Side-chain chemistry at an antibody interface with an ESX-1 secretion-associated protein

The site on this Gryllotalpicola protein poses a mixed chemical problem. A helix presents an arginine, an asparagine and a histidine beside a tyrosine and an isoleucine, then runs into a loop bearing a tryptophan. An antibody Fv must cover the nonpolar surfaces while finding partners for the polar groups among them.

The target sequence, possibly one domain of the protein: MTEEDGPRGIVTDADTAYEAIRAINHATIWSGGIPAPTIYSVLGNLKTAIGFGTEQALGQLADRLVDSLDEYDVIEDSGGNPAESVAAAVDHLRAAAALAGQIGNHVSAAQNAIAGQGHRGRIDAGRS

The starting Fv: VH: EVKLLESGPGLVQPSQTLSLTCTVSGFSLTKNEVSWVRQPPGKGLEWIAAIDEDGDSYYNSALKSRLSINRDTSKSQVFLKMNSLQTEDTAIYFCTRLDVLKAFEYWGPGTMVTVSS VL: DIQMTQSPPSLSASLGDKVTITCQASQDIFTAVAWYQQKPGKAPRQLIRYGSILVLGTPSRFSGSGSGRDFSFSISNVASEDIASYYCLQIYRNLTFGAGTKLEIK

Computed backbone of the complex, before any changes:
Amino acid sequence: MTEEDGPRGIVTDADTAYEAIRAINHATIWSGGIPAPTIYSVLGNLKTAIGFGTEQALGQLADRLVDSLDEYDVIEDSGGNPAESVAAAVDHLRAAAALAGQIGNHVSAAQNAIAGQGHRGRIDAGRS
Amino acid sequence: EVKLLESGPGLVQPSQTLSLTCTVSGFSLTKNEVSWVRQPPGKGLEWIAAIDEDGDSYYNSALKSRLSINRDTSKSQVFLKMNSLQTEDTAIYFCTRLDVLKAFEYWGPGTMVTVSS
Amino acid sequence: DIQMTQSPPSLSASLGDKVTITCQASQDIFTAVAWYQQKPGKAPRQLIRYGSILVLGTPSRFSGSGSGRDFSFSISNVASEDIASYYCLQIYRNLTFGAGTKLEIK
Repeated sequence: MTEEDGPRGIVTDADTAYEAIRAINHATIWSGGIPAPTIYSVLGNLKTAIGFGTEQALGQLADRLVDSLDEYDVIEDSGGNPAESVAAAVDHLRAAAALAGQIGNHVSAAQNAIAGQGHRGRIDAGRS
Repeated sequence: EVKLLESGPGLVQPSQTLSLTCTVSGFSLTKNEVSWVRQPPGKGLEWIAAIDEDGDSYYNSALKSRLSINRDTSKSQVFLKMNSLQTEDTAIYFCTRLDVLKAFEYWGPGTMVTVSS
Repeated sequence: DIQMTQSPPSLSASLGDKVTITCQASQDIFTAVAWYQQKPGKAPRQLIRYGSILVLGTPSRFSGSGSGRDFSFSISNVASEDIASYYCLQIYRNLTFGAGTKLEIK
């Protein structure tokens, strides 16, 4: 990739986000129960990472896509209108950003709901 | 290009141990999870085992006592062993790459294993 | 473990028909379902993931829908190359295939 393709490494950053979510899914597809203090810590990061931080990132990506119409010699294969295509993408990106904000709100509320919970270790199957 | 290729003995006798090898290319075992799926003739697909990028193993609970999955990351190989074979273990054995977000996208062609006296 | 009840076990269709295959999960798995096509003598091929998302290269006449426990897979305008067995797979907790549906063309 050249410097003409935008910020260095942003595509790789999106790949890193993919791998982080894959790792959480992997841990939870095979595991048993997860105690509240661990869930609390995970939700603390996710409310920002997939919630409010993603809200900001999607909004900023929409803005940079609009900016590109004035900064690049944009063409479309079908003879289409780049401004109309960008407007459609921006509408969807802004709607997605609002949904990510709602994710942040709900993840925060879930975290708060278990904030006072702890445990004394696993239940011993040998106890009778 | 992602590729997986199974190899195995073809014919084995009951009570013996099955040993299968999956050789992979186009991806690293230290960054990808590999799984085994089998299919008895004329029957459906059954997941049997997986080994993840950290080398941790996961097994179908009904078969777990007879299974062992291991790997050699430097040779790009995954190994499956199944003890105490029965005729019901006759199947095509597939090696496939597992991504827990995308499920099974890439499959080997499979290797037929027949368990018969 | 999560059971996936797939039906019907087999069906016959004429060219151009629409067919529908269903899977029911024994618990809520949200959209964690993939659909596979397996032609005779071949490895399975993934067609759909997350209940409804077509994998790149899947013809648009294939579709999937559903969430929770009830999932559907449909082929519109059935063609001769669609002769195959079809399987659902849940990926929510461990991995479980449905029993499969064999499609034949009259």

Numbering runs sequentially along each chain and follows no antibody scheme. All structures and changes in binding are computed predictions, and none has been checked by measurement.

At the start, heavy-chain CDR-H3 lies against the target helix from Y18 to H26. Heavy-chain E33 and D52 hydrogen-bond to target H26, and E53 forms a salt bridge with target R22. Heavy-chain W47 and Y58 join light-chain N94 and L95 around target W30. Each mutant is built on, and compared with, the best design so far.

Mutant 1. Light-chain I91L+Y92V+L95K alters CDR-L3, where I91 and Y92 graze target I29 and L95 rests against target W30. The mutant ranks far worse, and no reliable binding mode emerges. A charged lysine is probably a poor replacement for leucine beside the indole ring, though the other substitutions may contribute.

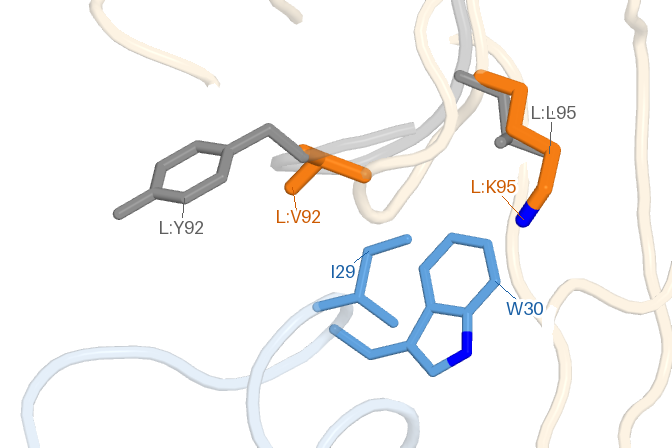
Light-chain L95K and Y92V near target I29 and W30, with the mutant laid onto the earlier pose; in the close-ups, old side chains are gray, new ones orange and target residues blue. Only one of the repeated predictions is pictured each time, with dashes for its possible hydrogen bonds; only those that persist from model to model count as bonds in the text.

Mutant 2. Heavy-chain D52I replaces a CDR-H2 aspartate that touches and hydrogen-bonds to target H26. The modelled interface deteriorates. I52 contacts target H26 and W30, while heavy-chain E53 picks up a hydrogen bond to H26 and Y58 loses touch with it. This spot may prefer a small polar residue, but the contacts offer no clear explanation.

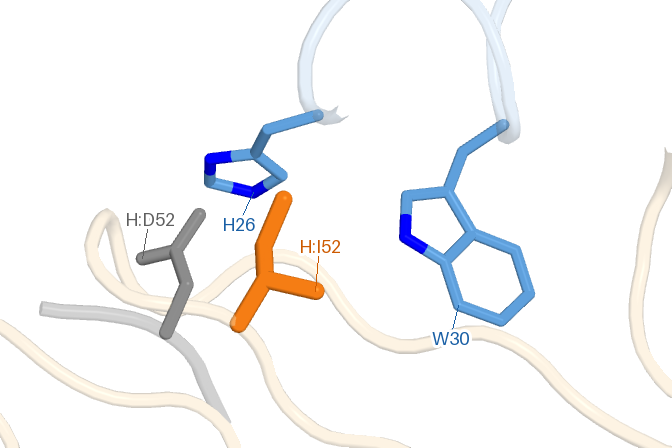
Heavy-chain D52I with target H26 and W30.

Mutant 3. Heavy-chain L98W+D99S is combined with light-chain R93G. L98 brushes target W30, D99 hydrogen-bonds to target Y18 and lies against R22, and R93 hydrogen-bonds to the backbone of target S31. The combination is predicted to be strongly deleterious, leaving the Fv without a credible placement. Removing polar anchors on both the helix and the loop could be responsible, as could the added bulk of tryptophan.

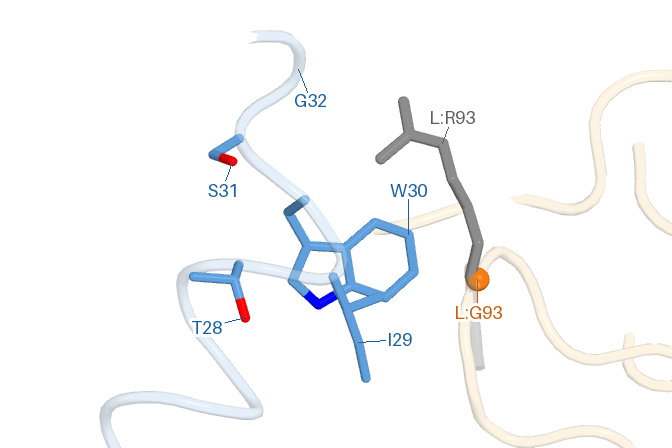
Light-chain R93G beside target residues T28 through G32.

Mutant 4. Heavy-chain E33I+V100A comes with light-chain Y92F. In CDR-H1, E33 hydrogen-bonds to target H26; V100 touches target N25, H26 and I29; and Y92 only skims I29. The modelled interface improves, and all three substitutions carry forward. I33 sits against both target H26 and W30, the backbone of A100 hydrogen-bonds to H26, and F92 stays peripheral. Heavy-chain K31 and N32 gain hydrogen bonds to target R22, while D52 lets go of H26, so that particular bond appears dispensable. A nonpolar residue touching both rings and a smaller one against the helix plausibly allow a closer fit, but their contributions cannot be separated.

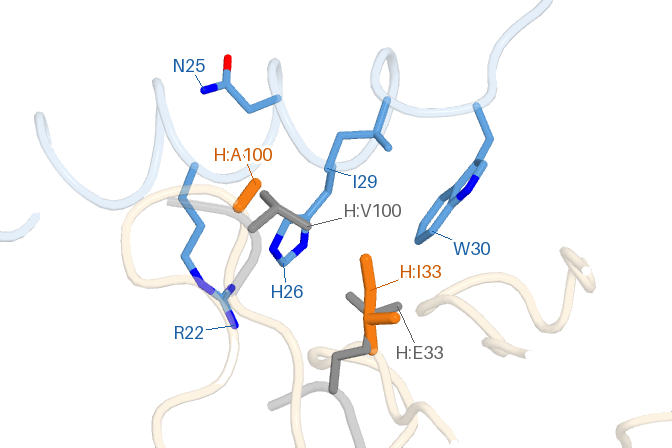
Heavy-chain V100A and E33I with target R22, N25, H26, I29 and W30.

Mutant 5. Heavy-chain D99P+A100L is joined by light-chain F92V. D99 now has a salt bridge to target R22 as well as its bond to Y18, A100 lies against target N25 and H26, and F92 grazes target I29. This mutant ranks much worse and yields no dependable pose. Proline removes the charge and constrains the loop, while leucine adds bulk next to the helix; either might disrupt CDR-H3.

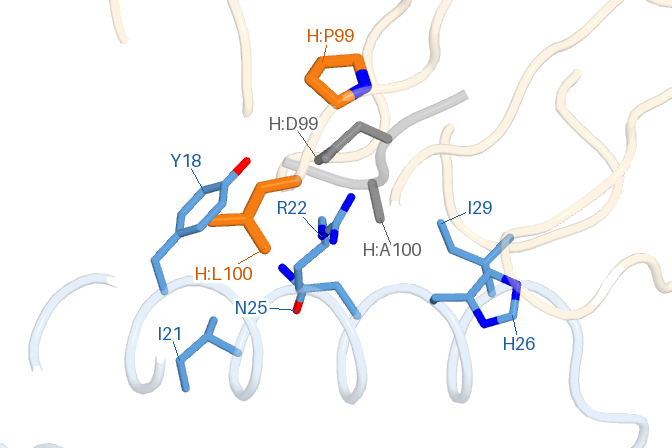
Heavy-chain A100L and D99P with target Y18, I21, R22, N25, H26 and I29.

Mutant 6. Heavy-chain A50Y enlarges a CDR-H2 alanine that touches target W30. The modelled interface deteriorates sharply, and the complex can no longer be placed with confidence. Since this is the only substitution, the likely reading is that a phenol ring takes up room the tryptophan needs.

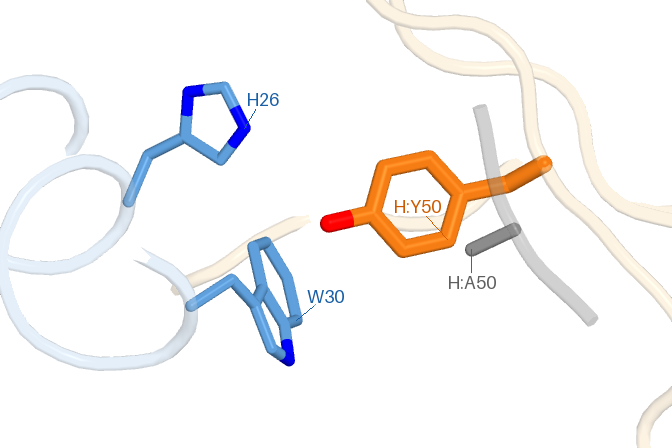
Heavy-chain A50Y with target H26 and W30.

Mutant 7. Heavy-chain A100G+L101F changes neighbours in CDR-H3. A100 touches target N25 and H26, bonding to the latter through its backbone, and L101 covers target Y18, I21 and R22. The pair is predicted to be beneficial and becomes part of the best design so far. The G100 backbone hydrogen-bonds to both N25 and H26, and F101 extends the covered patch to N25, although target Y18 loses its contacts with heavy-chain D99 and K102 or keeps only a trace of them. Glycine may let the main chain approach the helix while the ring spreads across its surface; neither substitution is tested alone.

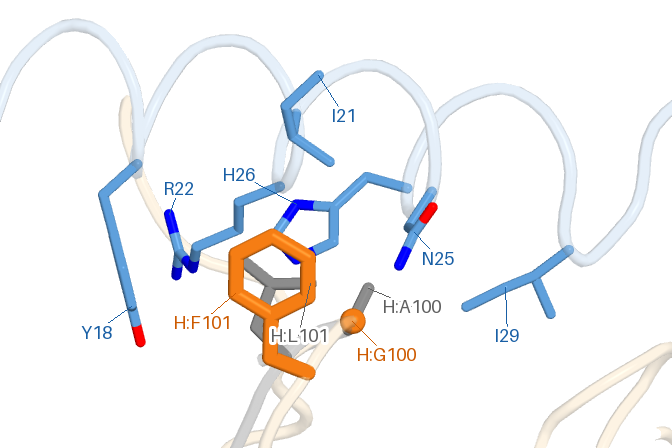
Heavy-chain L101F and A100G with target Y18, I21, R22, N25, H26 and I29.

Mutant 8. Heavy-chain D99A accompanies light-chain L95Y. D99 forms a salt bridge with target R22, and L95 lies against target W30. The result ranks far worse, with no trustworthy docking. Alanine cannot pair with the arginine and tyrosine may crowd the tryptophan, so either substitution could account for it.

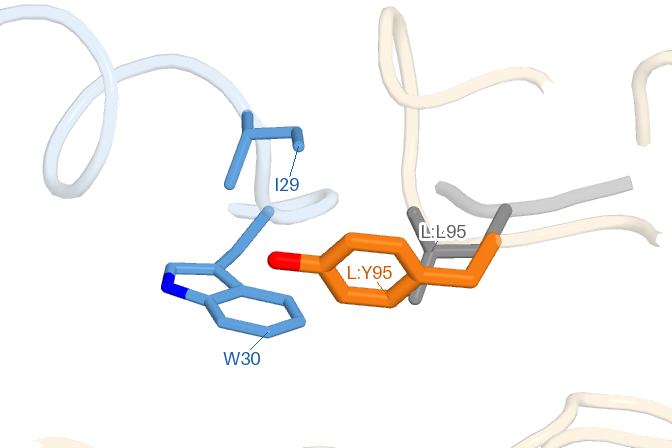
Light-chain L95Y with target I29 and W30.

Mutant 9. Heavy-chain G100Y puts a ring on the residue whose backbone bonds to target N25 and H26. The substitution is predicted to be strongly deleterious. Y100 touches target N25, H26, I29 and W30, but the backbone bonds disappear. Heavy-chain K31 and N32 also release target R22, and I33 leaves W30. The ring appears to wedge the surfaces apart, so touching more residues does not mean fitting better.

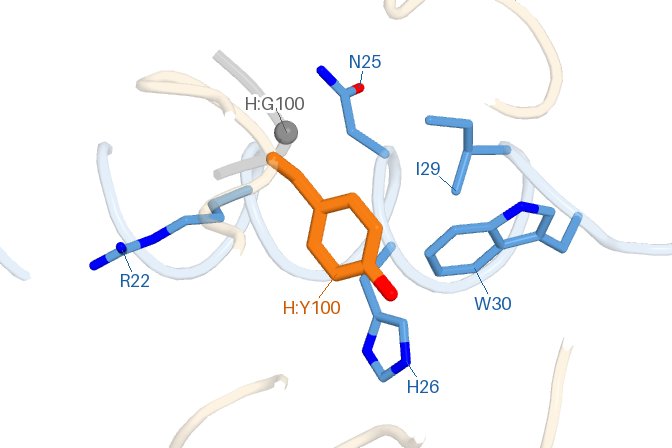
Heavy-chain G100Y with target R22, N25, H26, I29 and W30.

Mutant 10. Heavy-chain F101R is paired with light-chain I91D. F101 covers target Y18, I21, R22 and N25, whereas I91 has only a glancing contact with target I29. The modelled interface deteriorates greatly, and no convincing pose remains. Both substitutions put charge in place of hydrophobic surface, and arginine at 101 would probably be repelled by target R22.

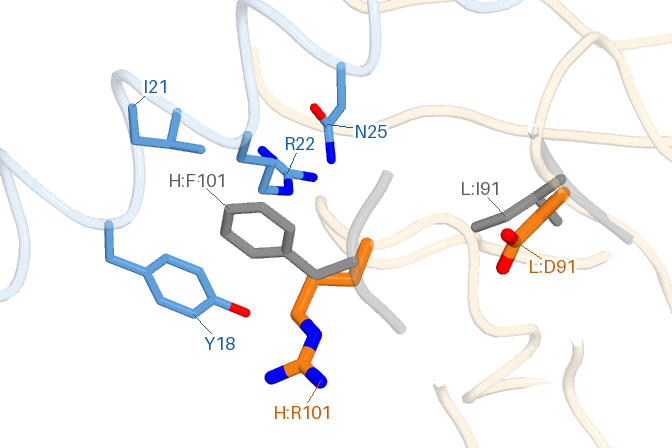
Heavy-chain F101R and light-chain I91D, laid onto the earlier pose, with target Y18, I21, R22 and N25.

Mutant 11. Heavy-chain A50M and light-chain F92V alter the alanine against target W30 and the ring at the edge of target I29. Together they rank far worse. M50 still touches W30 and V92 skims target T28 and I29, but heavy-chain K31 loses its bond to target R22 and F101 slips off N25. As with tyrosine, extra bulk at 50 may displace the target, though F92V could share the blame.

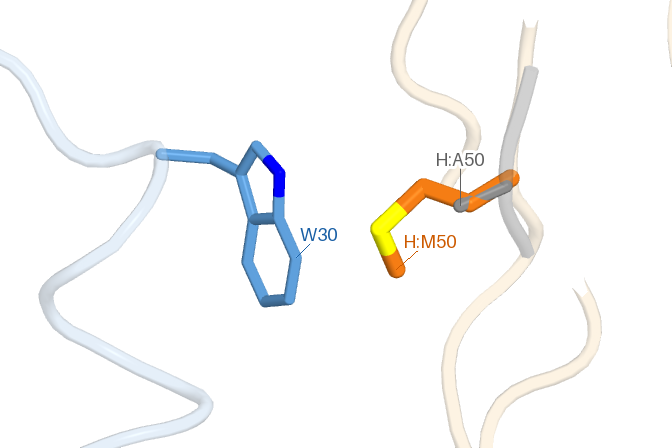
Heavy-chain A50M with target W30.

Mutant 12. Heavy-chain N32Q+Y58M is made with light-chain R93Y. N32 hydrogen-bonds to target R22, Y58 rests against target W30, and R93 bonds to the backbone of target S31. The set is predicted to be deleterious. Q32 and M58 keep their predecessors' partners, while Y93 trades the hydrogen bond for contact with target I29 and W30. Losing that bond, or the ring at 58, may cost more than the new packing returns.

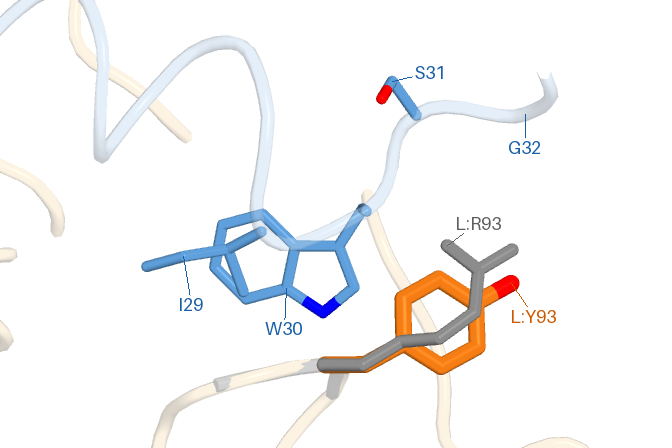
Light-chain R93Y with target I29, W30, S31 and G32.

Mutant 13. Heavy-chain K102I comes with light-chain L95I. K102 just reaches target Y18, and L95 contacts target W30. The pair is predicted to be neutral and is not kept. I102 has no persistent target contact, I95 maintains the packing against W30, and light-chain R93 loses its bond to target S31. Position 95 seems to accept an aliphatic residue of the same size, and the R93 bond looks nonessential.

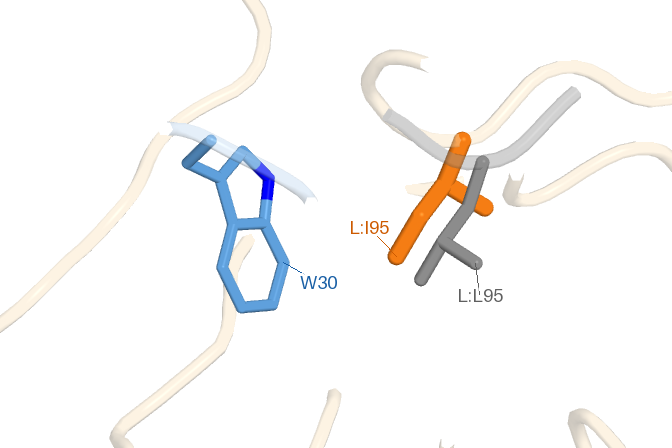
Light-chain L95I with target W30.

Mutant 14. Heavy-chain F101L is combined with light-chain N94G. F101 spans target Y18, I21, R22 and N25; N94 touches and hydrogen-bonds to target W30 and makes a backbone-to-backbone bond with I29. The mutant ranks about the same, so the best design so far stands. L101 gives up N25, heavy-chain K102 regains Y18, and G94 keeps only the backbone bond, which needs no side chain. Leucine appears adequate at 101, hinting that glycine mattered in mutant 7, although the two substitutions here could offset each other.

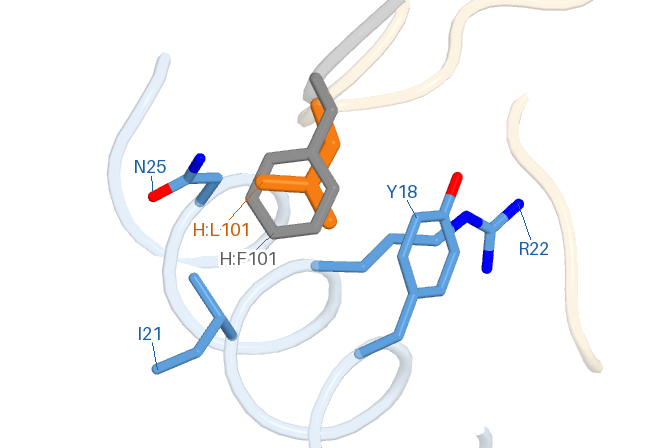
Heavy-chain F101L with target Y18, I21, R22 and N25.

Mutant 15. Heavy-chain Y58H swaps the CDR-H2 ring that lies against target W30. It ranks better and is carried forward. H58 keeps the packing and adds a hydrogen bond to W30. Light-chain N94 shifts from W30 to bond with the side chain and backbone of target S31, while R93 now simply leans on S31. The compact imidazole probably suits the indole by offering both a ring surface and an acceptor for its NH.

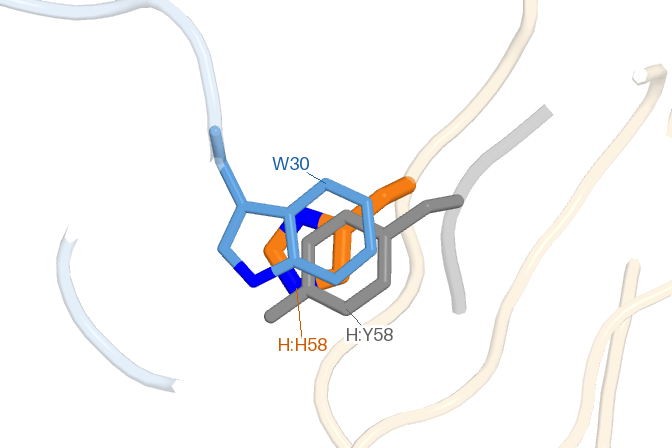
Heavy-chain Y58H with target W30.

Mutant 16. Heavy-chain H58Y+L98R+K102Y changes the histidine bonded to target W30, a leucine that now also rests against W30, and the lysine grazing target Y18. The modelled interface deteriorates severely, with no reliable placement. Earlier designs dock with tyrosine at 58, and position 102 is peripheral, so the leading suspect is the arginine brought up against the tryptophan.

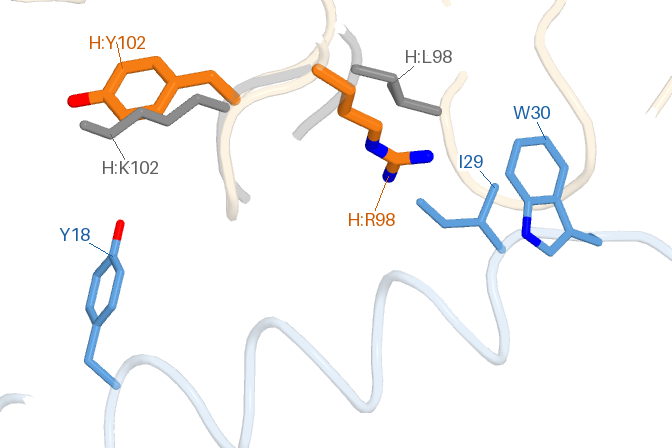
Heavy-chain L98R and K102Y, laid onto the earlier pose, with target Y18, I29 and W30.

Mutant 17. Heavy-chain G100D is paired with light-chain F92N. The G100 backbone bonds to target N25 and H26, and F92 brushes target T28 and I29. The prediction is strongly deleterious. N92 stays marginal, but D100 turns to target Y18 and R22, forming a hydrogen bond and a salt bridge. Heavy-chain D99 loses its own bridge to R22, and H58 its bond to target W30. The new ion pair apparently just replaces the old one while pulling CDR-H3 out of register, though a contribution from F92N cannot be excluded.

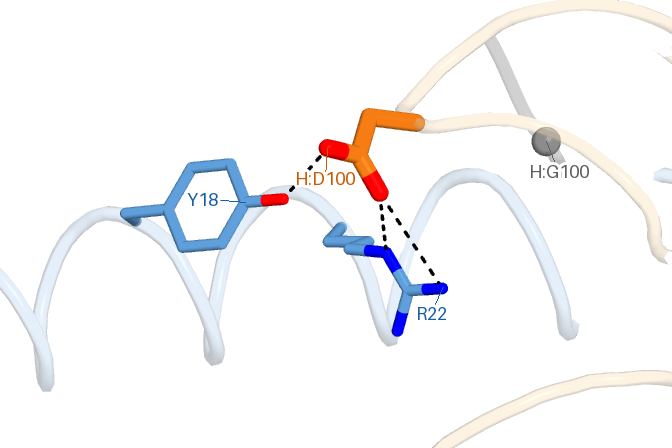
Heavy-chain G100D with target Y18 and R22, the earlier binder laid onto the new pose.

The best design overall is mutant 15, which carries heavy-chain E33I+Y58H+V100G+L101F and light-chain Y92F. It ranks far better than the start, and its interface is predicted with moderate confidence.

Its sequence: VH: EVKLLESGPGLVQPSQTLSLTCTVSGFSLTKNIVSWVRQPPGKGLEWIAAIDEDGDSHYNSALKSRLSINRDTSKSQVFLKMNSLQTEDTAIYFCTRLDGFKAFEYWGPGTMVTVSS VL: DIQMTQSPPSLSASLGDKVTITCQASQDIFTAVAWYQQKPGKAPRQLIRYGSILVLGTPSRFSGSGSGRDFSFSISNVASEDIASYYCLQIFRNLTFGAGTKLEIK

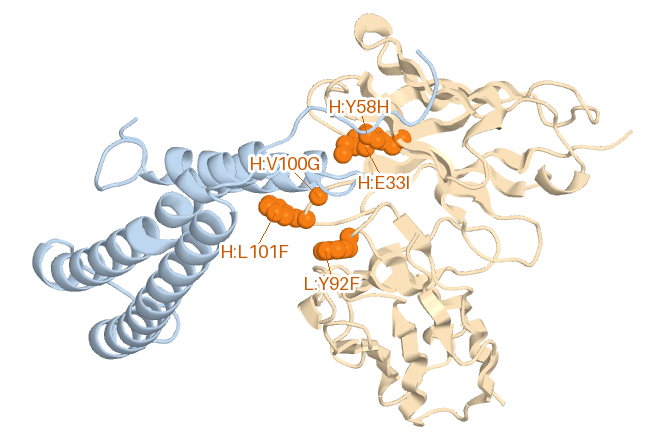
The final complex, with the target pale blue, the binder pale orange and side chains that differ from the start as orange spheres.

Around target W30, the predictions favor a snug, mostly nonpolar pocket: heavy-chain I33, W47 and L98, a small alanine at 50, and a histidine at 58 that both packs and hydrogen-bonds. Leucine or isoleucine suits light-chain 95. Farther along the loop, light-chain N94 bonds to the backbone of target I29 and to S31.

Along the helix, they favor glycine at heavy-chain 100, so that the backbone can reach target N25 and H26, and phenylalanine or leucine at 101 over target Y18, I21 and R22. Heavy-chain E53 provides a polar partner for H26, and D99 pairs with R22. Every mutant lacking D99 ranks far worse, although each carries other substitutions.

The predictions argue most directly against bulk at heavy-chain 50 and 100 and isoleucine at 52. With less certainty, they disfavor positive charge at heavy-chain 98 and 101 or light-chain 95, and loss of the ring at light-chain 92. New contacts that displace the existing fit are best avoided.